# Minibinder design review: molybdopterin synthase sulfur carrier subunit

This site asks a binder to cover hydrophobic side chains on a β-sheet while accommodating the charged residues and exposed loop backbone around them. It belongs to the molybdopterin synthase sulfur carrier subunit from Pseudomonadota. All structures and binding effects here are model predictions, and experiments might show something different.

Target sequence: MFDSPVVSVHIPQALRSFAGGQHEIMASGDTVGEVLEAVGHEYPAIRSHLMSAEGDLQAGVAVFLGPRSIREMQGLATPIELAETLSIVPIGAV

Starting minibinder, 91 residues: SRGYRERLRRARTPTELLRIVLELLERHPEDVIELTRAFLDIVEEQGFTEEEARFALEQFDDILEFLYLVFGRRVDRAIEINEEFRRRFDQ

This is the structural model for those sequences.
């Protein structure tokens, strides 16, 4: 049995206080959405800044898998592959 | 590529400016130096309040940090340009 991929999640400066000051945290999931939910279970304050109650990304946040915006892929359903970095980039009030 | 300043000048708020810059960087990461210069020019010229300009500059720092993680030393010159601007702004 293969476990879900583990990905490094880069935390922007604006959100680091909610992640104990960490620049990166590790999380696993088969899709971007699953990884972000895993991060949110561990750090609830980050979840409220990233996602709405309905599970949609907040408008003031962009998310990248490597160099590519998930907006240009499958959004939160974008599949995760091994050794990738997921970057959270705030562009509005968080 | 040479139209970046005109494209960025259309932004009416810091958030709109940052969104446009990030979208352009997604499509043309090779233009990071030109886009950094254009972004900083607009922050200086657009009539943002000091609070608005500070917000835009702080968020742009996060964008450059992201780009450095992805593209490495190709971003060094853009970071240097941004740091020079920030030193003048913070005085």
């Amino acid at each position: 049995m293969f476990d879900s991929p583990v990905v490094s999640v880069h935390i922007p400066q604006a959100l680091r206080s909610f992640a104990g000051g960490q620049h990166e945290i590790m999380a696993s999931g088969d899709t971007v959405g699953e990884v972000l939910e895993a991060v949110g279970h561990e750090y609830p304050a980050i979840r409220s800044h990233l996602m709405s109650a309905e599970g949609d990304l907040q408008a003031g946040v962009a998310v990248f898998l490597g160099p590519r915006s998930i907006r240009e892929m499958q959004g939160l359903a974008t599949p995760i592959e091994l050794a990738e970095t997921l970057s959270i980039v705030p562009i509005g009030a968080v | 590529s040479r139209g970046y300043r005109e494209r960025l000048r259309r932004a009416r708020t810091p958030t709109e400016l940052l969104r446009i810059v990030l979208e352009l960087l997604e499509r043309h990461p090779e233009d990071v130096i030109e886009l950094t210069r254009a972004f900083l020019d607009i922050v200086e010229e657009q009539g943002f309040t000091e609070e608005e300009a500070r917000f835009a500059l702080e968020q742009f720092d996060d964008i450059l940090e992201f780009l450095y993680l992805v593209f490495g030393r190709r971003v060094d010159r853009a970071i240097e340009i941004n740091e020079e601007f920030r030193r003048r702004f913070d005085q």

The binder meets the target with helices 2 and 4. Helix 2 lies against target F64 and I91 and reaches R71. Helix 4 crosses the target's sheet at H10, F64, S87 and V89, and touches its loops at Q13, P67 and G92. Each variant is made from and compared with the reference, the best design so far, beginning with the starting sequence. All changes are in the binder.

## Acidic side chains at the rim

E65Y, on helix 4, scores far below the reference. The glutamate rests against target H10 and forms a salt bridge with target R16, whereas the tyrosine variant has no reliably predicted binding position. A bulky neutral ring is probably a poor substitute for a carboxylate beside these residues.

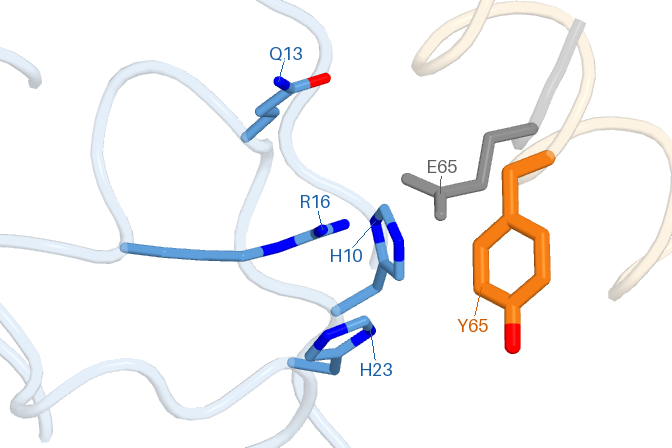
E65Y near target H10, Q13, R16 and H23, with the old side chain gray, the new one orange and target residues blue. The close-ups each come from a single predicted structure, whose polar contacts are dashed; some don't hold up in repeat predictions, and the text doesn't count them.

The calculation strongly disfavors E26D, on helix 2. E26 lies against target F64 and S69 and pairs with R71, close to the like charge of E72. With aspartate, the binder cannot be placed with confidence. The shorter side chain may hold its charge too near the target's aromatic ring.

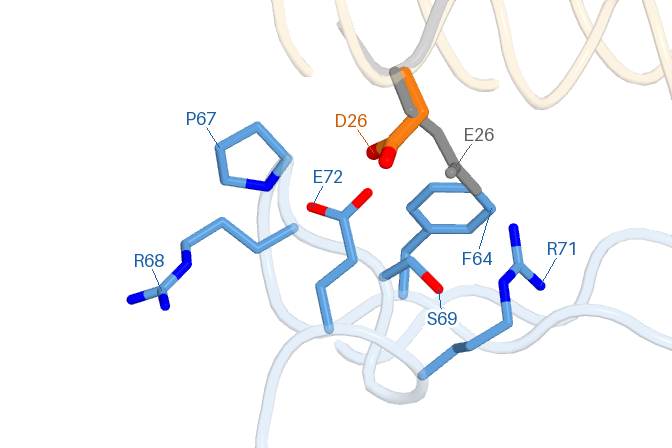
E26D laid onto the earlier design's pose, with target F64, S69, R71 and E72.

D62N scores below the reference. This helix 4 aspartate sits against target Q13 and hydrogen bonds to its backbone; with asparagine, the arrangement of the complex is uncertain. The side chains are similar in size, which suggests that the loop prefers a charged hydrogen bond acceptor.

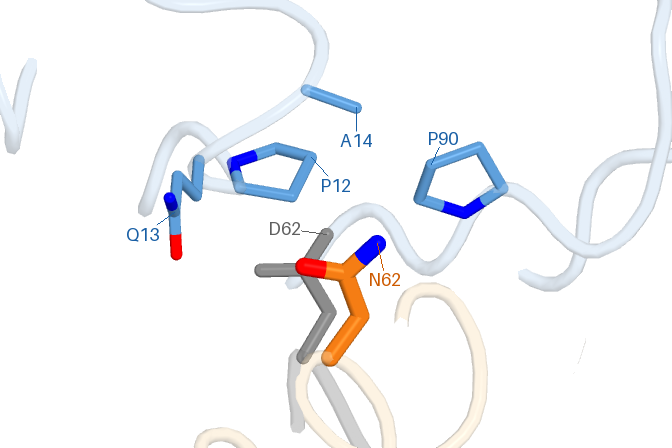
D62N beside target P12, Q13, A14 and P90.

## Aromatic residues of helix 4

Together, F66L/F71A score far below the reference. Binder F66 covers target F64, S87 and V89, while F71 only grazes target P67. The variant yields no dependable model of the complex. Losing the ring over the sheet is a plausible cause, but the pair does not separate the two changes.

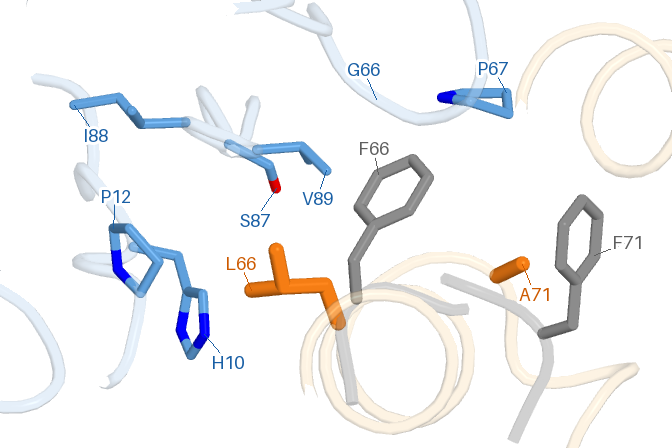
F66L/F71A laid onto the earlier design's pose, with target H10, P67, S87 and V89.

F71Y is strongly favored by the calculation and becomes the reference. Tyrosine, like the phenylalanine it replaces, makes only glancing contact with target P67. The hydroxyl makes the ring more polar, but the contacts do not explain so large a gain.

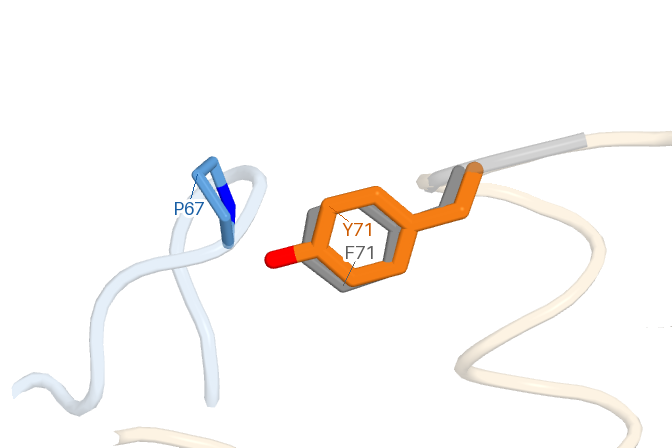
F71Y next to target P67.

## Around the target's C-terminal loop

E26T/Q59W scores far below the new reference. E26, whose only contact in this reference is target F64, keeps that contact as threonine. On helix 4, Q59 just brushes target P90, whereas tryptophan spreads over target I91, G92 and A93, and binder L18 loses its contact with I91. The large ring may displace existing packing, though the threonine could also be responsible.

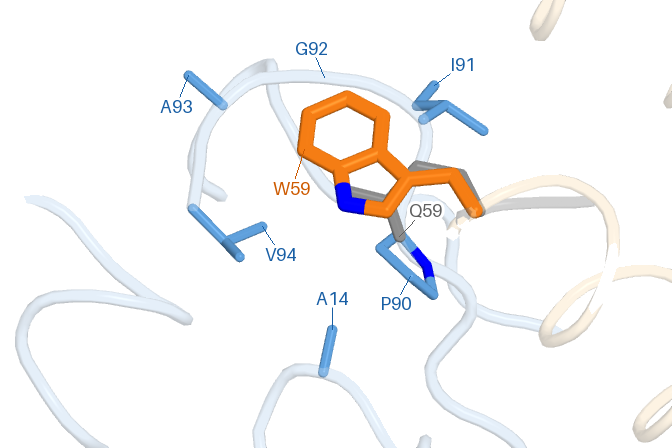
Q59W with target A14 and the stretch from P90 to V94.

L18M, on helix 2, is disfavored by the calculation. Leucine nestles against target I91, which methionine hardly reaches. Hydrogen bonds appear from binder Q59 to the target G92 backbone and from binder E65 to target H10, but they apparently do not compensate. A branched side chain may fit against I91 better than a flexible, linear one.

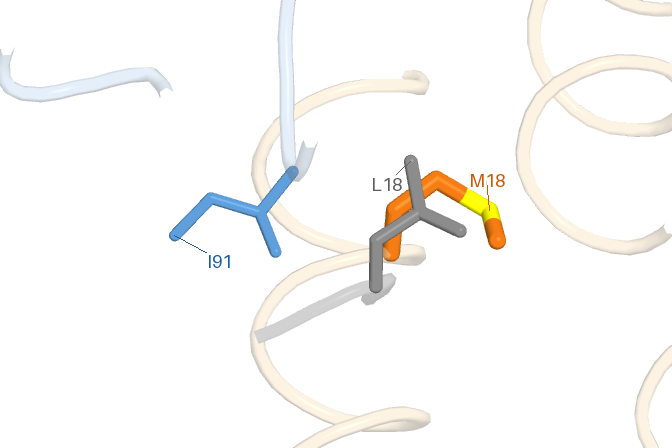
L18M beside target I91.

## The sheet face and its neighboring loops

With V70R, the design scores far below the reference. Valine on helix 4 makes a nonpolar contact with target P67, and the arginine variant has no well-defined placement. Proline offers no partner for a positive charge, so a long, charged side chain is likely ill suited here.

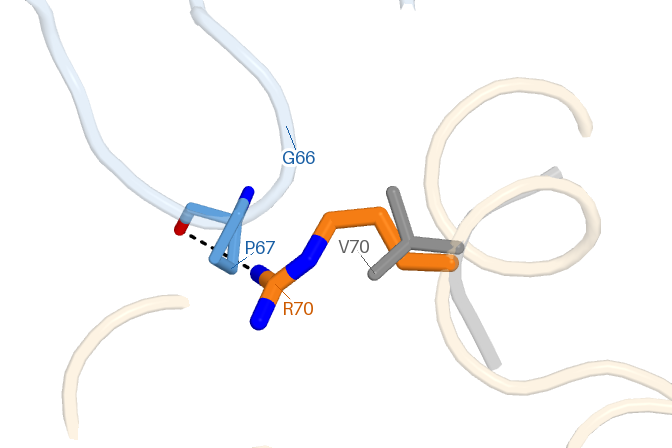
V70R with target G66 and P67.

The calculation disfavors L69R, one position earlier on the helix. Arginine keeps the leucine's contact with target H10 and adds a hydrogen bond to target S87. That bond may not repay the cost of drawing a charged group partly out of water.

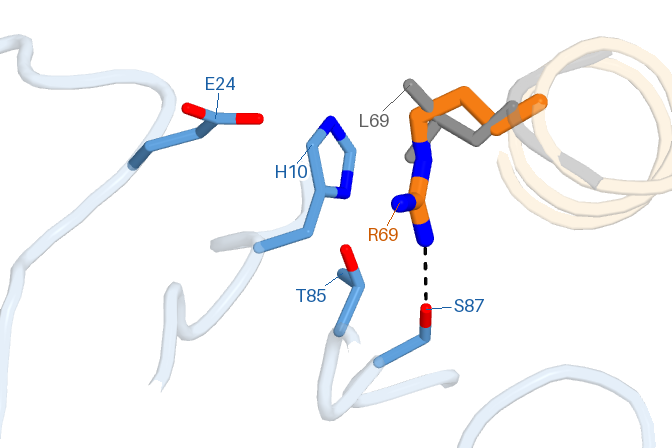
L69R among target H10, E24, T85 and S87.

F66V scores far below the reference. Phenylalanine spans target F64, S87 and V89, while valine leaves the binder without a convincing docked position. This single change isolates position 66, and suggests that a small hydrophobic group cannot fill the space the ring occupies.

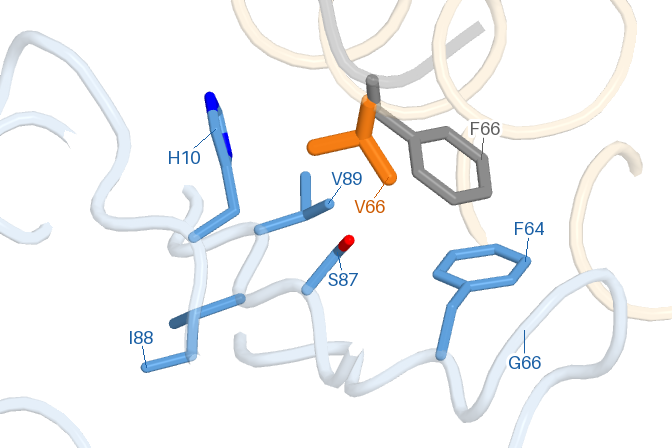
F66V facing target H10, F64, S87 and V89.

D62M is heavily disfavored by the calculation. In the reference, aspartate lies against target P12 and Q13 and hydrogen bonds to the Q13 backbone. The methionine complex is too uncertain to interpret, but a thioether is a weak acceptor and would probably leave that backbone without a good partner.

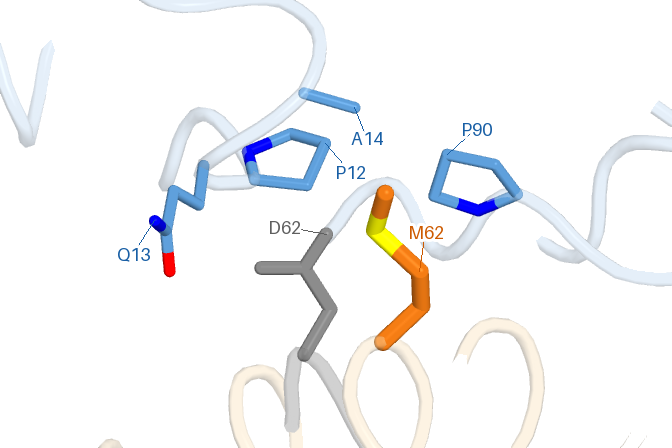
D62M near target P12, Q13, A14 and P90.

On helix 2, L22E scores far below the reference. Leucine covers part of target F64, and no trustworthy pose emerges with glutamate. The likely penalty is that a carboxylate would have to shed water to lie against a nonpolar ring.

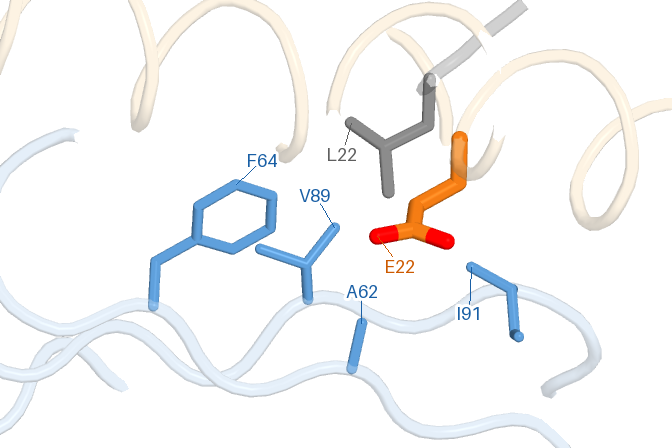
L22E with target A62, F64, V89 and I91.

## The flanks of the interface

The calculation strongly disfavors F55L/V70Y, both on helix 4. F55 lies over target G92 and A93, whereas leucine only skims A93. Y70 keeps the valine's contact with target P67, adds packing against G66 and hydrogen bonds to the G66 backbone. Binder E58 gains contact with target Q13, and binder Q59 packs and hydrogen bonds at target G92, but binder E65 and L69 both lose their packing on target H10. The helix may be shifting away from the sheet, though neither change can be singled out.

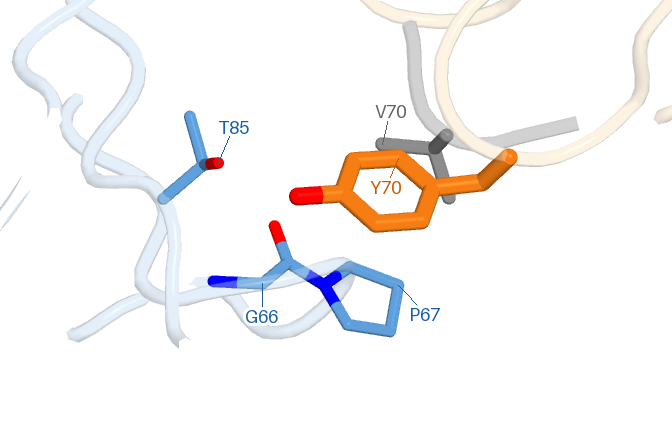
V70Y beside target G66, P67 and T85.

L18I/L69I scores above the reference and is carried forward. I18 retains the leucine's contact with target I91, while I69 keeps target H10 and also reaches T85. New hydrogen bonds run from binder R19 to the target I91 backbone, and from binder Q59 to the backbones of I91 and G92. Moving the side-chain branch points may seat the helices more snugly, but the credit belongs to the pair.

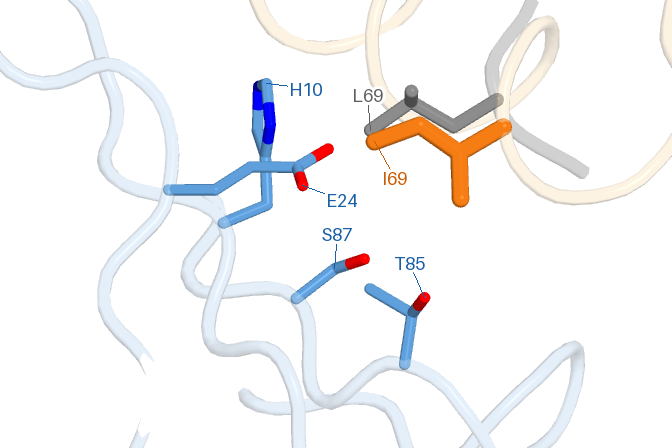
L69I with target H10, E24, T85 and S87.

## Helix 4 along the target's tail

F55N scores about level with the reference, which stays in place. The phenylalanine's packing on target G92 and A93 disappears, and asparagine makes no lasting contact. Binder Q59 moves its packing from target P90 to I91 and loses its hydrogen bond to the I91 backbone. The ring's contact with the tail seems to contribute little in this design.

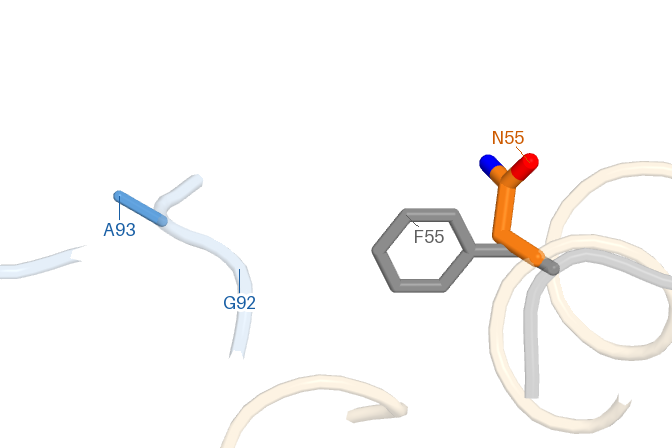
F55N next to target G92 and A93.

Q59R is favored by the calculation and joins the reference. Glutamine touches target P90 and hydrogen bonds to the backbones of I91 and G92. Arginine lies along both P90 and I91, keeping only the bond to G92. Elsewhere, binder D62 gains a hydrogen bond to the target A14 backbone, while binder R19 loses its packing on target I91 and its bonds to the backbones of target A59 and I91. The longer side chain's packing and the added bond from D62 may outweigh those losses.

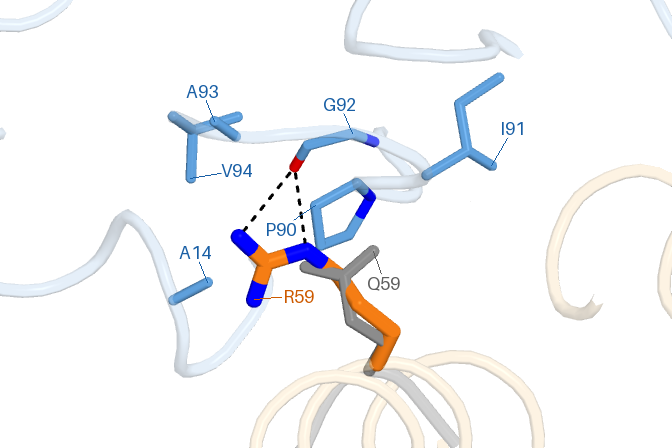
Q59R with target A14, P90, I91 and G92.

## The salt bridges and the sheet between them

E65Q scores below the reference. Glutamate packs against and hydrogen bonds to target H10 while pairing with target R16; glutamine holds no consistent contact. Because the shape is nearly unchanged, the negative charge appears to matter, in agreement with E65Y.

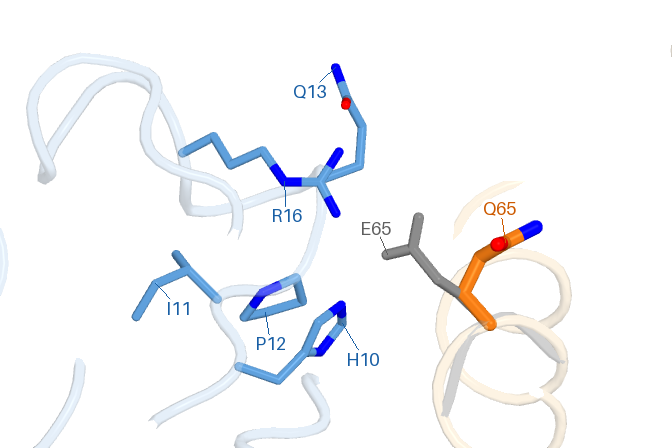
E65Q near target H10, P12, Q13 and R16.

The calculation is roughly indifferent to E26A, and the reference keeps its glutamate. Alanine still touches target F64 but gives up the salt bridge with target R71, and binder L22 gains contact with target V89. The bridge therefore looks dispensable here, so the E26D result more likely reflects a misplaced charge than a missing ion pair.

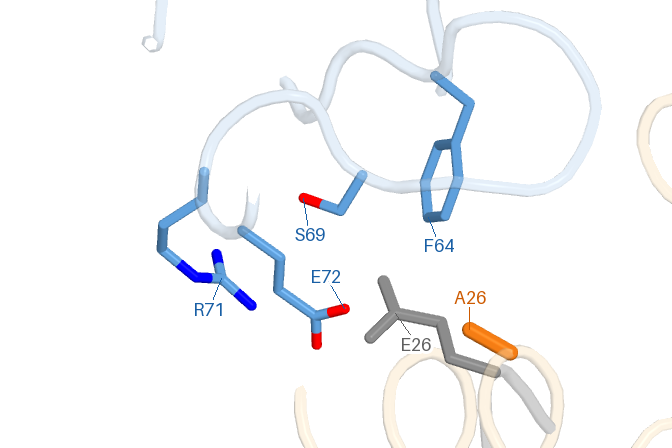
E26A with target F64, S69, R71 and E72.

F66I scores far below the reference. With isoleucine replacing the ring that covers target F64, S87 and V89, the model cannot settle on a bound arrangement. As with valine, hydrophobicity alone seems insufficient without the reach and flat face of phenylalanine.

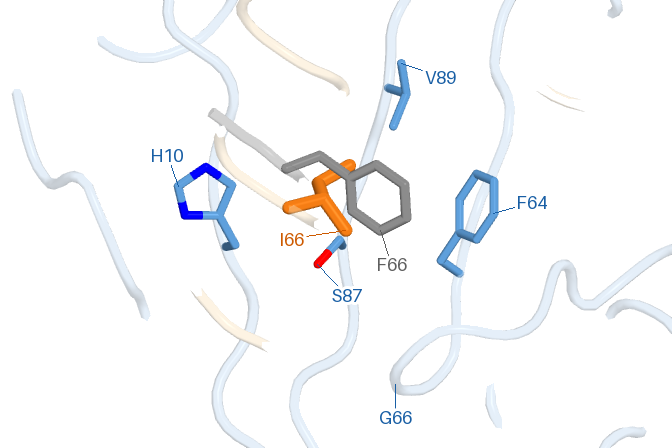
F66I facing target H10, F64, S87 and V89.

## The whole interface

The best design of the series carries L18I/Q59R/L69I/F71Y. It scores far above the starting design, and its interface is predicted with confidence.

Final sequence: SRGYRERLRRARTPTELIRIVLELLERHPEDVIELTRAFLDIVEEQGFTEEEARFALERFDDILEFLYIVYGRRVDRAIEINEEFRRRFDQ

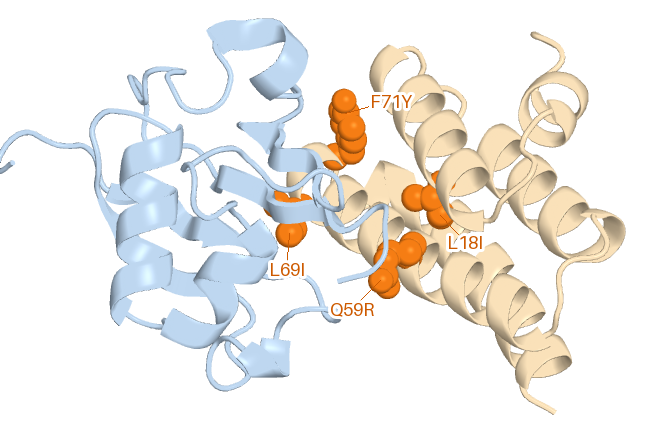
The final complex, with the target pale blue, the binder pale orange and the side chains that differ from the start as orange spheres.

## What the target wants from a binder

The predictions favor a nonpolar center, with binder F66 over target F64, S87 and V89, and binder L22 also against F64. Compact, branched hydrophobic residues suit the surrounding binder positions: 18 against target I91, 69 against target H10 and T85, and 70 against target G66 and P67. The isoleucines at 18 and 69 are supported only as a pair.

At the rim, the calculation favors carboxylates at binder 62, for the target Q13 and A14 backbone, and at binder 65, for target H10 and R16. Arginine at binder 59 suits the target's tail from P90 to G92. Tyrosine at binder 71 is strongly favored over phenylalanine, for reasons the contacts leave open. Binder positions 26 and 55 allow some freedom, accepting alanine and asparagine respectively with little predicted effect.

In the binder, the predictions argue against smaller aliphatic residues at 66, neutral replacements at 62 or 65, glutamate at 22, aspartate at 26, methionine at 18 and arginine at 69 or 70. Tryptophan at 59 and tyrosine at 70 warrant caution, though each appears only alongside another change. Both add contacts in variants that lose packing elsewhere, so a new contact is best judged by what happens to the whole interface.